# Side-chain edits in a minibinder against a zinc metalloprotease

The site on this zinc metalloprotease poses a problem of mixed chemistry. Its helices expose leucine, isoleucine and valine side chains, with acidic residues, histidines and threonines close by. A binder has to cover the nonpolar surface without leaving buried polar groups short of partners.

The target sequence is: MTIDYSKLSVAEIMTKDVMSVGENTTIVDLLKLFRKYHYHSYPVISQTGELVGIISEDIVLEILMFNQMPAYEHTLLSVIRSCSDVAGGIMTTHPVTVSQDASLSETADLMLKHHVHRVYVVDKGKLVGILSKRDIVNEICKRRE

The starting binder, 77 residues long, is: SELESLQYAAKMMKRLLKNHNFHMDFDLGPTSLTVKVYEVDRDGNLKLIVDEDRPNGTIKEFDKKLAEIFIDVMKRQ

Here is the predicted structure of the unmutated complex.
Amino acid sequence: MTIDYSKLSVAEIMTKDVMSVGENTTIVDLLKLFRKYHYHSYPVISQTGELVGIISEDIVLEILMFNQMPAYEHTLLSVIRSCSDVAGGIMTTHPVTVSQDASLSETADLMLKHHVHRVYVVDKGKLVGILSKRDIVNEICKRRE
Amino acid sequence: SELESLQYAAKMMKRLLKNHNFHMDFDLGPTSLTVKVYEVDRDGNLKLIVDEDRPNGTIKEFDKKLAEIFIDVMKRQ
Repeated sequence: MTIDYSKLSVAEIMTKDVMSVGENTTIVDLLKLFRKYHYHSYPVISQTGELVGIISEDIVLEILMFNQMPAYEHTLLSVIRSCSDVAGGIMTTHPVTVSQDASLSETADLMLKHHVHRVYVVDKGKLVGILSKRDIVNEICKRRE
Repeated sequence: SELESLQYAAKMMKRLLKNHNFHMDFDLGPTSLTVKVYEVDRDGNLKLIVDEDRPNGTIKEFDKKLAEIFIDVMKRQ
């Protein structure tokens, strides 16, 4: 049986309850979140719910280790991040996203092209969900049963 | 790319400096960098404090130079 994954939308299988942080979330609060939950990154949303960036454990580690690095290894971005105490000042921008109406096949192609394990789902710029490669694989396996 | 990443960082630098009463103008290309930083007083008057012109260089060199400028300017607080 061949299933047409171009007809299946992201909205049908995405995780809607996405734990996120605000642009003004402090570094201290971010550390608490990384200690408490198993997530390796958090989406950053604006006050209006727009997805504006991502905070990964890698960024937090770079900030914690900043004074351990020799000065010649410092980049402009690392210096800026070391001077900021909120998510908006340290986040990476331009996360890989899809619309909730995007197909699973389009989303899988995007993940493979950009070498990412998950994408954030947006509707008119607002974060509405998250989808991983595992979610797509699990859905395919489920439908072949 | 390295250039796009540094342009993003420079725009963040400009935004942060503005919050501390510094104005930065910059032009960053693949082989050239110009940057001027001004101290802004209460009346809005500008005093030039950094004037760097690098007509031939690499992105890595510009990255390091911008980092040094940022540190030096922020020490003036």

All structures and outcomes here are computed, with no affinity measurements behind them.

At the start, binder Leu6, Ala9 and Met13 in helix 1 and Leu66 and Ala67 in helix 2 surround target Leu76. Binder Met12, Leu16 and Phe70 reach target Ile80. Each step edits the best design so far and is compared with it.

## Step 1: Leu66 to Lys

Binder Leu66, which lies against target Leu76, becomes Lys. The edit is expected to hurt and is dropped. The variant cannot be placed reliably on the target, probably because a charged side chain is a poor partner for leucine.

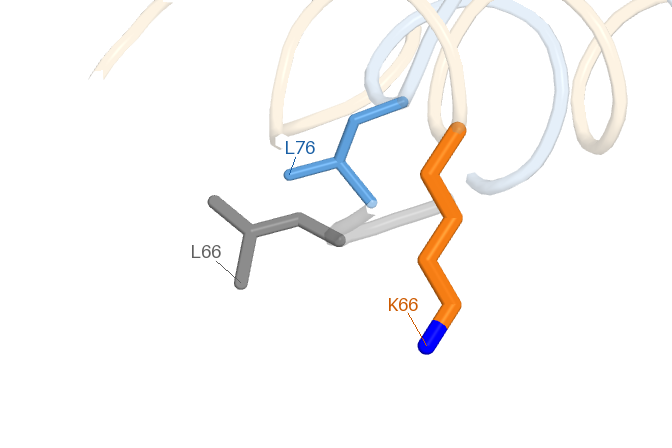
Binder Leu66 to Lys near target Leu76, overlaid on the earlier pose, with the old side chain gray, the new one orange and the target residue blue. The close-ups each come from a single predicted structure, whose polar contacts are dashed; only those that persist from model to model count as bonds in the text.

## Step 2: Met13 to Lys and Ala67 to Gly

Binder Met13 and Ala67 touch target Leu76 from different helices. Changing them to Lys and Gly is expected to hurt, and neither is kept. No dependable binding geometry emerges. Lysine adds charge to a nonpolar contact and glycine tends to weaken helices, so either could be responsible.

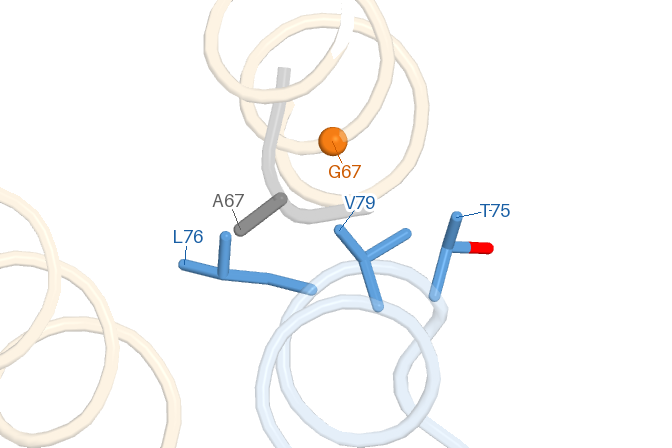
Binder Ala67 to Gly near target Thr75, Leu76 and Val79.

## Step 3: Met13 to Trp and Leu66 to Phe

Binder Met13 and Leu66, both in contact with target Leu76, become Trp and Phe. The pair is expected to hurt and is discarded. The binder's position becomes uncertain, which suggests that the rings, although hydrophobic, may not fit together here.

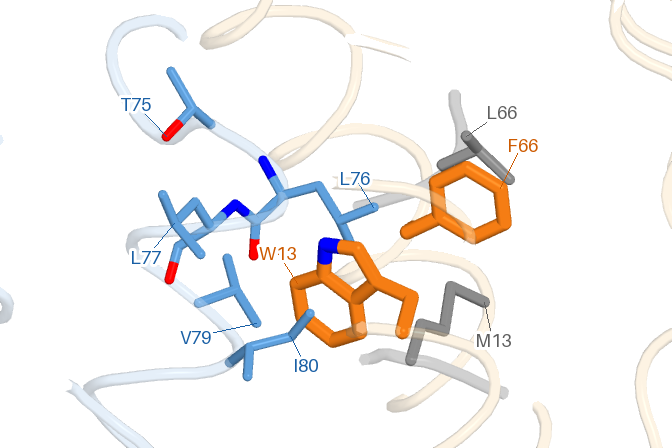
Binder Met13 to Trp and Leu66 to Phe near target Leu76 and Ile80, overlaid on the earlier pose.

## Step 4: Leu66 to His and Ala67 to Asp

His and Asp replace binder Leu66 and Ala67, neighbors that share target Leu76. Together they are expected to hurt, so the starting design stays. The complex is poorly defined. Added polarity around the leucine is a plausible cause, but this variant cannot separate the edits.

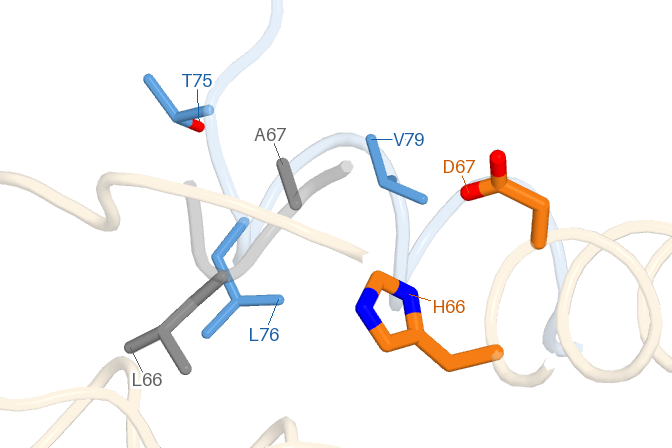
Binder Leu66 to His and Ala67 to Asp near target Thr75, Leu76 and Val79, overlaid on the earlier pose.

## Step 5: Ala9 to Ile and Leu16 to Lys

Binder Ala9, against target Leu76 and Leu77, becomes Ile, while binder Leu16, against target Ile80, becomes Lys. Little difference is expected, and the edits are not kept. Ile9 retains alanine's partners, Lys16 only grazes target Ser84, and binder Leu6 loses target Leu76. Those losses may be minor, or offset by the larger residue at position 9.

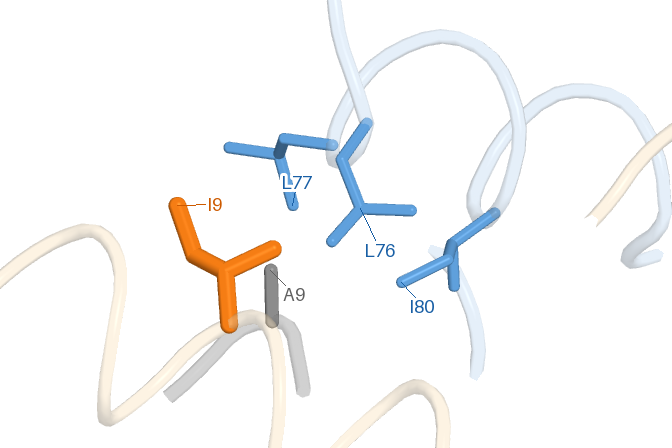
Binder Ala9 to Ile near target Leu76, Leu77 and Ile80.

## Step 6: Met13 to Trp and Leu66 to Val

Binder Met13 becomes Trp and Leu66 becomes the smaller Val, again altering the contacts with target Leu76. This combination is expected to hurt and is set aside. The binder has no well-defined placement. Shrinking position 66 apparently does not accommodate tryptophan, although valine may carry its own cost.

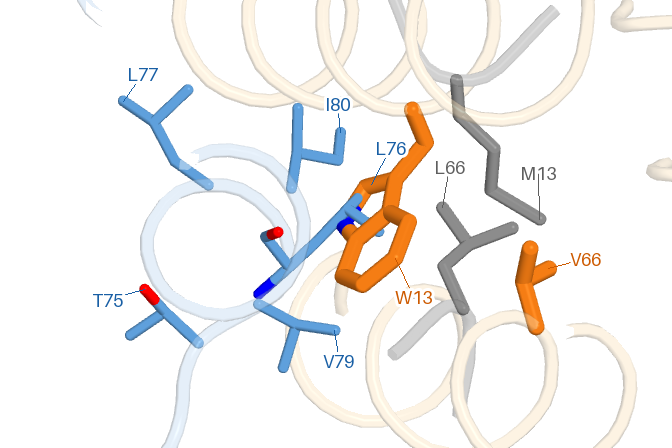
Binder Met13 to Trp and Leu66 to Val near target Leu76 and Ile80, overlaid on the earlier pose.

## Step 7: Ala67 to Asp

Binder Ala67, touching target Leu76, changes to Asp on its own. The edit is expected to help greatly and gives the new best design so far.

Asp67 rests against target Thr75 and hydrogen-bonds to it, and the binder repositions. Binder Glu2 reaches target Tyr72 and His74, while binder Met12 leaves target Leu77 and binder Leu16 leaves target Ile80. The new hydrogen bond may favor this arrangement. The loss in step 4 therefore probably came from His66 or the pairing.

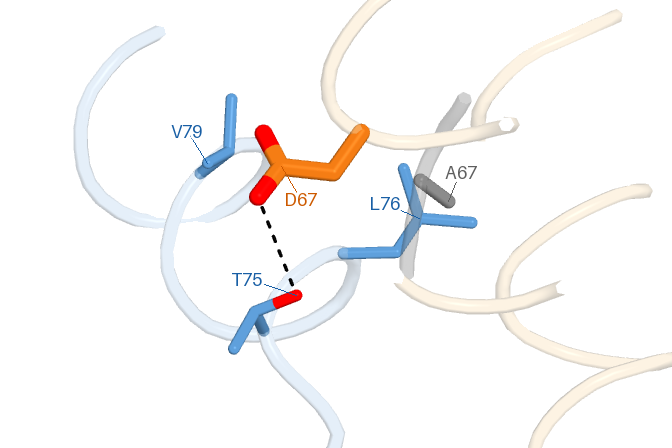
Binder Ala67 to Asp near target Thr75, Leu76 and Val79.

## Step 8: Lys64 to Glu

Binder Lys64, at the fringe of target Thr75, becomes Glu. The charge reversal is expected to make little difference and is not adopted. Glu64 remains just as peripheral, which may explain the tolerance. Elsewhere, binder His20 bonds to the backbone of target Gly89 and binder Phe70 reaches target Leu76, while binder Asn21 loses its bond to target His94.

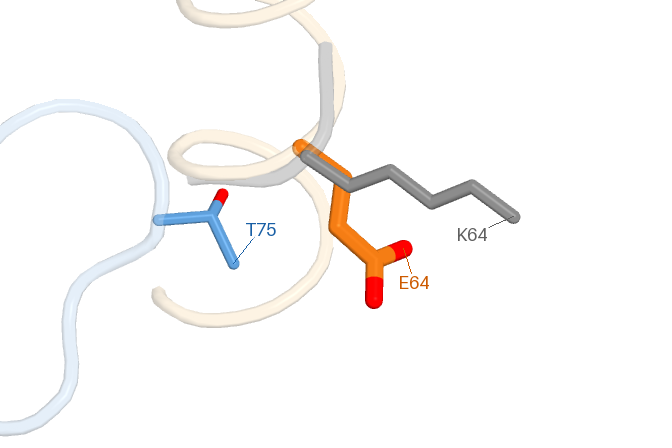
Binder Lys64 to Glu near target Thr75.

## Step 9: Leu16 to Ile and Asp67 to Ala

Binder Leu16, now against target Ile90, becomes Ile, and binder Asp67, bonded to target Thr75, returns to Ala. These edits are expected to help, and both are carried forward.

Ile16 keeps target Ile90, and Ala67 touches target Thr75 and Leu76. Binder Ser5 gains a hydrogen bond to target His74, binder Asp63 loses one to target Thr75, and the His20 and Phe70 contacts of step 8 reappear. Better nonpolar fit may contribute, though neither edit is isolated. Aspartate at position 67 appears dispensable with Ile16 present.

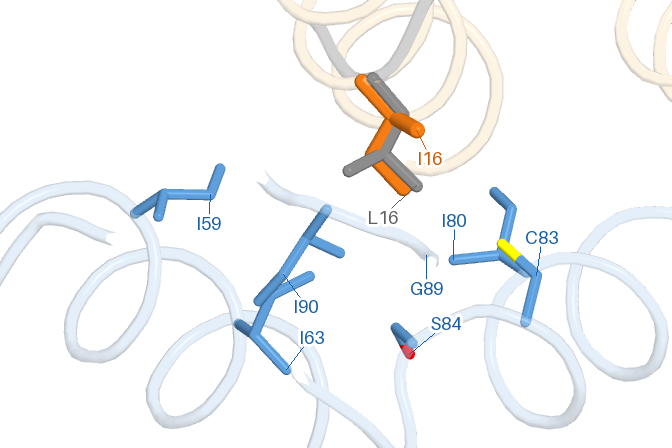
Binder Leu16 to Ile near target Ile59, Ile63, Ile80 and Ile90.

## Step 10: Glu2 to Tyr, Met12 to Tyr and Arg15 to Lys

Binder Glu2 and Met12 become Tyr, and Arg15 becomes Lys. Glu2 touches target Tyr72 and His74, and Met12 sits among target Glu62, Ile63, Phe66 and Ile80. Arg15 lies along target Ile59 and forms a salt bridge with target Glu62. The set is expected to hurt severely and is dropped.

The binder moves, Tyr2 and Lys15 disengage, and Tyr12 meets target Ile80, Gly88 and Gly89. Tyrosine may fit methionine's space poorly, and lysine may not reproduce arginine's reach and flat charged group.

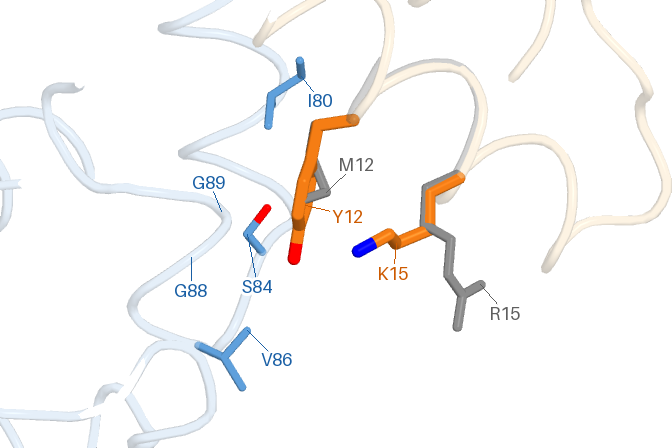
Binder Met12 to Tyr and Arg15 to Lys near target Ile80, Gly88 and Gly89, with the old binder overlaid on the new pose.

## Step 11: His20 to Lys, Arg42 to Phe and Arg54 to Lys

Binder His20, which touches target Thr93 and bonds to the backbone of target Gly89, becomes Lys. Binder Arg42, a loop residue bonded to target His94, becomes Phe, and Arg54, on a strand outside the interface, becomes Lys. The edits are expected to help, and all three enter the best design so far.

Lys20 keeps target Thr93 and bonds to the backbone of target Gly88 and Met91. Phe42 meets target His114, and binder Asp43 forms a salt bridge with target Lys113. Lys54 stays clear, and binder Asn21 loses a bond to target Thr93. A flexible amine plausibly suits backbone carbonyls, and an aromatic ring suits histidine, but credit cannot be divided.

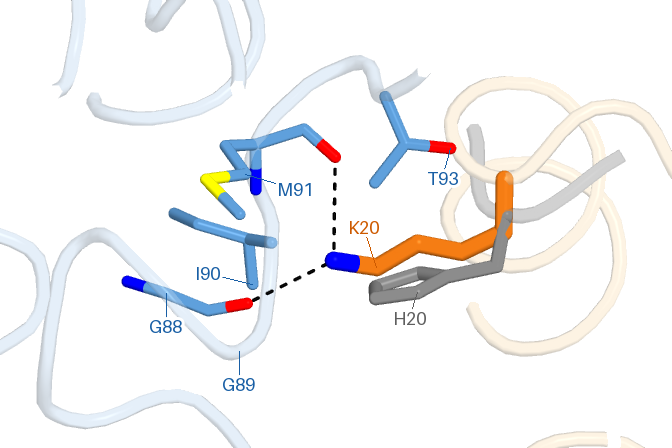
Binder His20 to Lys near target Gly88, Gly89, Met91 and Thr93.

## Step 12: Ser5 to Thr and Ala9 to Ile

Binder Ser5, against target Tyr72, becomes Thr, and binder Ala9, against target Phe66 and Leu76, becomes Ile. Predicted binding is about unchanged, and neither edit is retained. Thr5 keeps its partner and Ile9 adds target Met69, His74 and Leu77, but binder Leu6 again loses target Leu76. Isoleucine may be redistributing contact more than improving it.

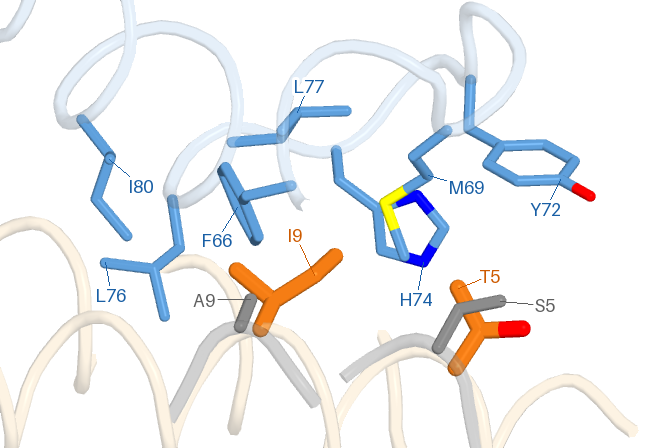
Binder Ser5 to Thr and Ala9 to Ile near target Phe66, Met69, Tyr72, His74 and Leu76.

## Step 13: Ser5 to Thr

Binder Ser5, beside target Tyr72, now becomes Thr alone. The edit is expected to hurt badly and is discarded. No reliable placement remains. Threonine's branching may strain the helix or its fit, and Ile9 may have compensated in step 12, but the contacts do not establish this.

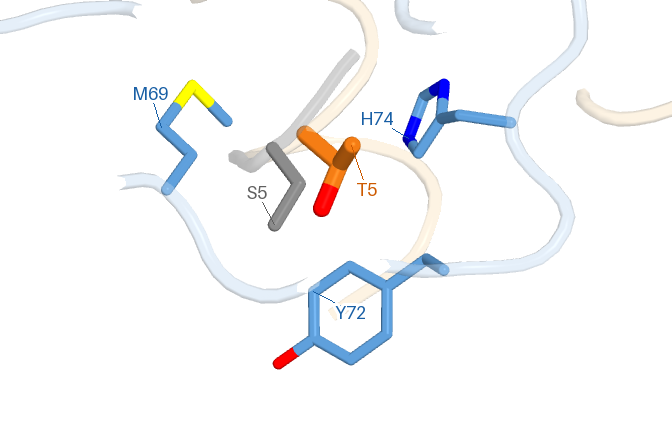
Binder Ser5 to Thr near target Met69, Tyr72 and His74, overlaid on the earlier pose.

## Step 14: Glu68 to Lys

Binder Glu68, in helix 2 with no lasting target contact, becomes Lys. This is expected to hurt greatly and is not kept. Lys68 also stays off the target, yet binder Arg15 loses contact with target Ile59 and Glu62, and binder Ile16 with target Ile90. The charge reversal may act indirectly, since local contacts offer no explanation.

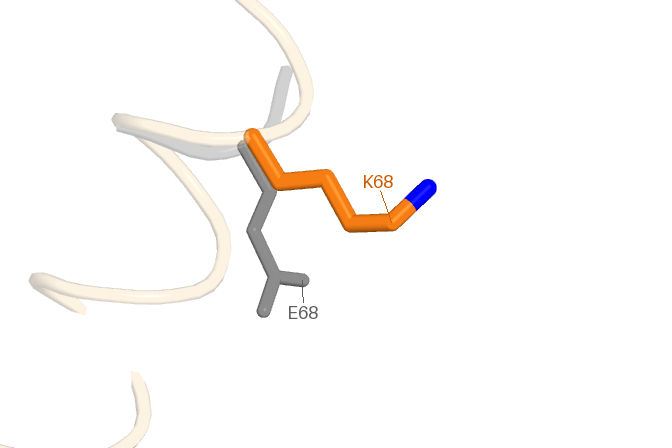
Binder Glu68 to Lys, with no target residue near enough to draw.

## Step 15: Pro55 to Lys and Lys64 to Glu

Binder Pro55, in a loop, becomes Lys, and Lys64 becomes Glu. Neither original residue engages the target consistently. No real change is expected, and the best design so far stands. Lys55 stays away and Glu64 only brushes target Thr75, so both positions probably contribute little.

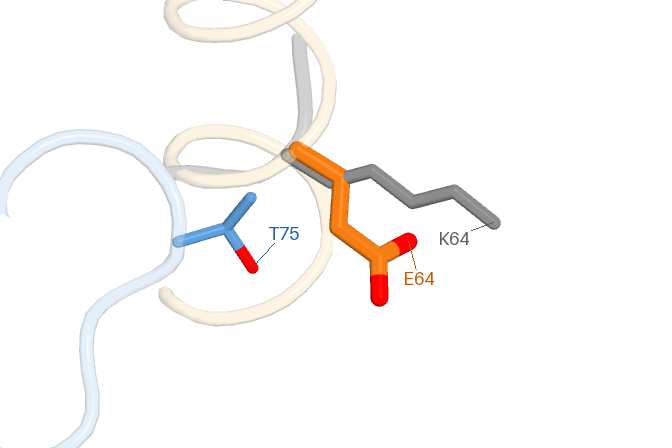
Binder Lys64 to Glu near target Thr75.

## Step 16: Ala67 to Ile

Binder Ala67, against target Thr75 and Leu76, grows to Ile. The larger residue is expected to hurt severely and is dropped. It adds target Val79, but in helix 1 Ala9 trades target Phe66 for Leu77, Met12 loses target Glu62 and Arg15 loses target Ile59. Branched bulk probably disturbs how the two helices sit on the target.

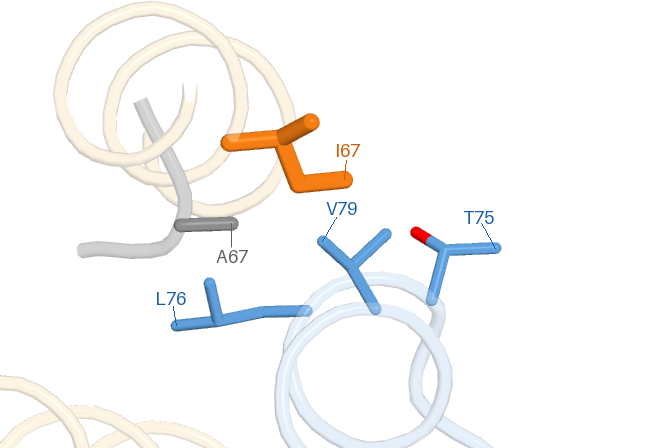
Binder Ala67 to Ile near target Thr75, Leu76 and Val79.

## Step 17: Ser5 to Thr and Lys65 to Ala

Binder Ser5, touching target Tyr72, becomes Thr, while Lys65, outside the interface, becomes Ala. The pair is expected to hurt and is not adopted. Thr5 meets target Met69 and His74 in place of Tyr72, and Ala65 remains uninvolved. Given step 13, threonine is the likelier cause.

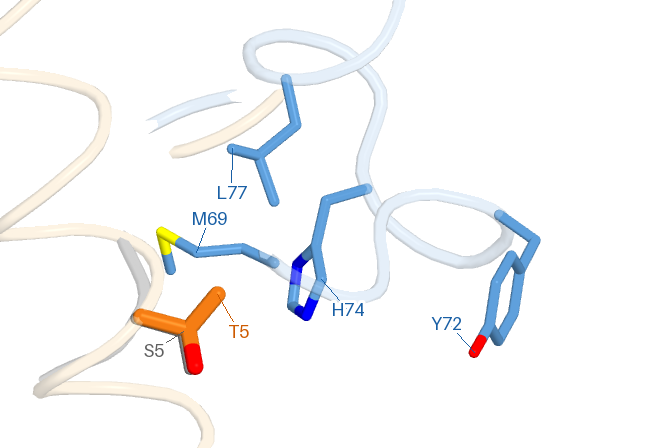
Binder Ser5 to Thr near target Met69, Tyr72 and His74.

## Step 18: Arg15 to Lys and Phe42 to Glu

Binder Arg15, which engages target Ile59 and Glu62, becomes Lys, and binder Phe42, against target His114, becomes Glu. These edits are expected to hurt greatly, and neither is kept. Both new residues disengage, the binder moves, and its Tyr8 and Ala9 leave target Phe66. As in step 10, lysine does not preserve the salt bridge, although losing the aromatic ring may also matter.

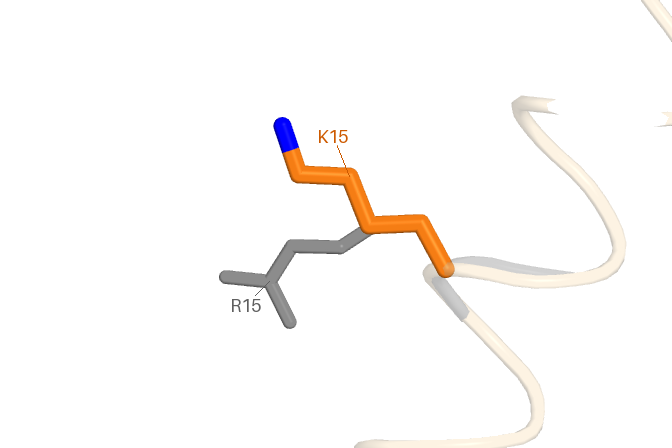
Binder Arg15 to Lys, with the old binder overlaid on the new pose and no target residue near enough to draw.

## Step 19: Ala67 to Ser and Gln77 to Asp

Binder Ala67, against target Thr75 and Leu76, becomes Ser, and the terminal Gln77, which skims target Thr93, becomes Asp. The combination is expected to hurt severely and is discarded. Ser67 bonds to the backbone of target Leu76, and Asp77 has no lasting partner. Binder Tyr8 and Ala9 move from target Phe66 to Leu77. The new bond may favor a poorer placement, but the added charge could also be responsible.

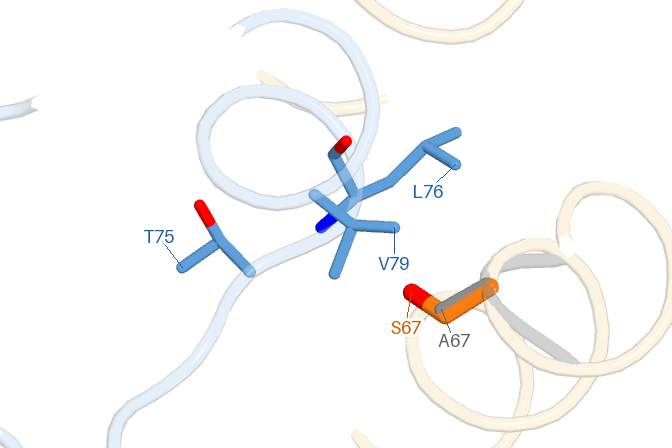
Binder Ala67 to Ser near target Thr75, Leu76 and Val79, with the old binder overlaid on the new pose.

## The final design

The best design overall comes from step 11. It carries Leu16 to Ile, His20 to Lys, Arg42 to Phe and Arg54 to Lys, with Ala restored at position 67. It is predicted to bind far better than the start, and its interface is modelled with confidence.

Its sequence is: SELESLQYAAKMMKRILKNKNFHMDFDLGPTSLTVKVYEVDFDGNLKLIVDEDKPNGTIKEFDKKLAEIFIDVMKRQ

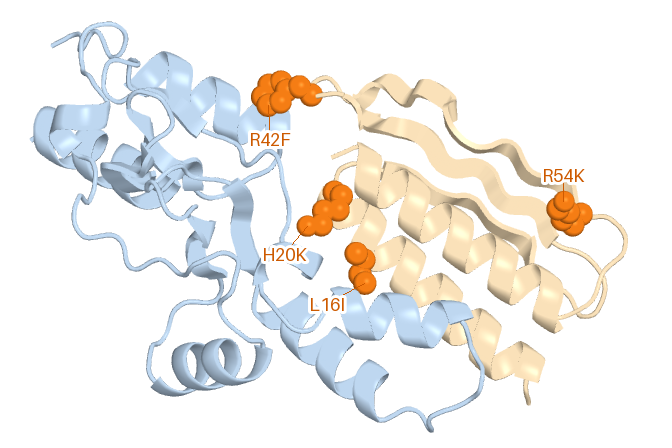
The final complex, with the target pale blue, the binder pale orange and the side chains that differ from the start as orange spheres.

## What this target wants from a binder

The predictions favor nonpolar cover for target Leu76, supplied by binder Leu6, Ala9, Met13, Leu66, Ala67 and Phe70. Binder Phe70 and Ile71 extend it to target Val79, Tyr8 and Met12 cover target Phe66, and Ile16 meets target Ile90. Every variant that replaces binder Leu66 or Met13 fares worse, although Met13 never changes alone.

Around this patch, the favored design uses specific partners. Binder Arg15 pairs with target Glu62, Asp63 with the target backbone at Thr75 and Leu76, and Asn19, Lys20 and Asn21 with the target stretch from Gly88 to His94. Binder Phe42 and Asp43 meet target His114 and Lys113. Binder position 67 suits Ala in this design, although Asp is expected to help the starting one.

The predictions argue against Lys at binder positions 66 and 68, Ile at 67 and Thr at 5 without Ile9. Lys at 15 is also suspect, on evidence from combined edits. Additional contacts at one position are not enough when they unseat the rest of the interface.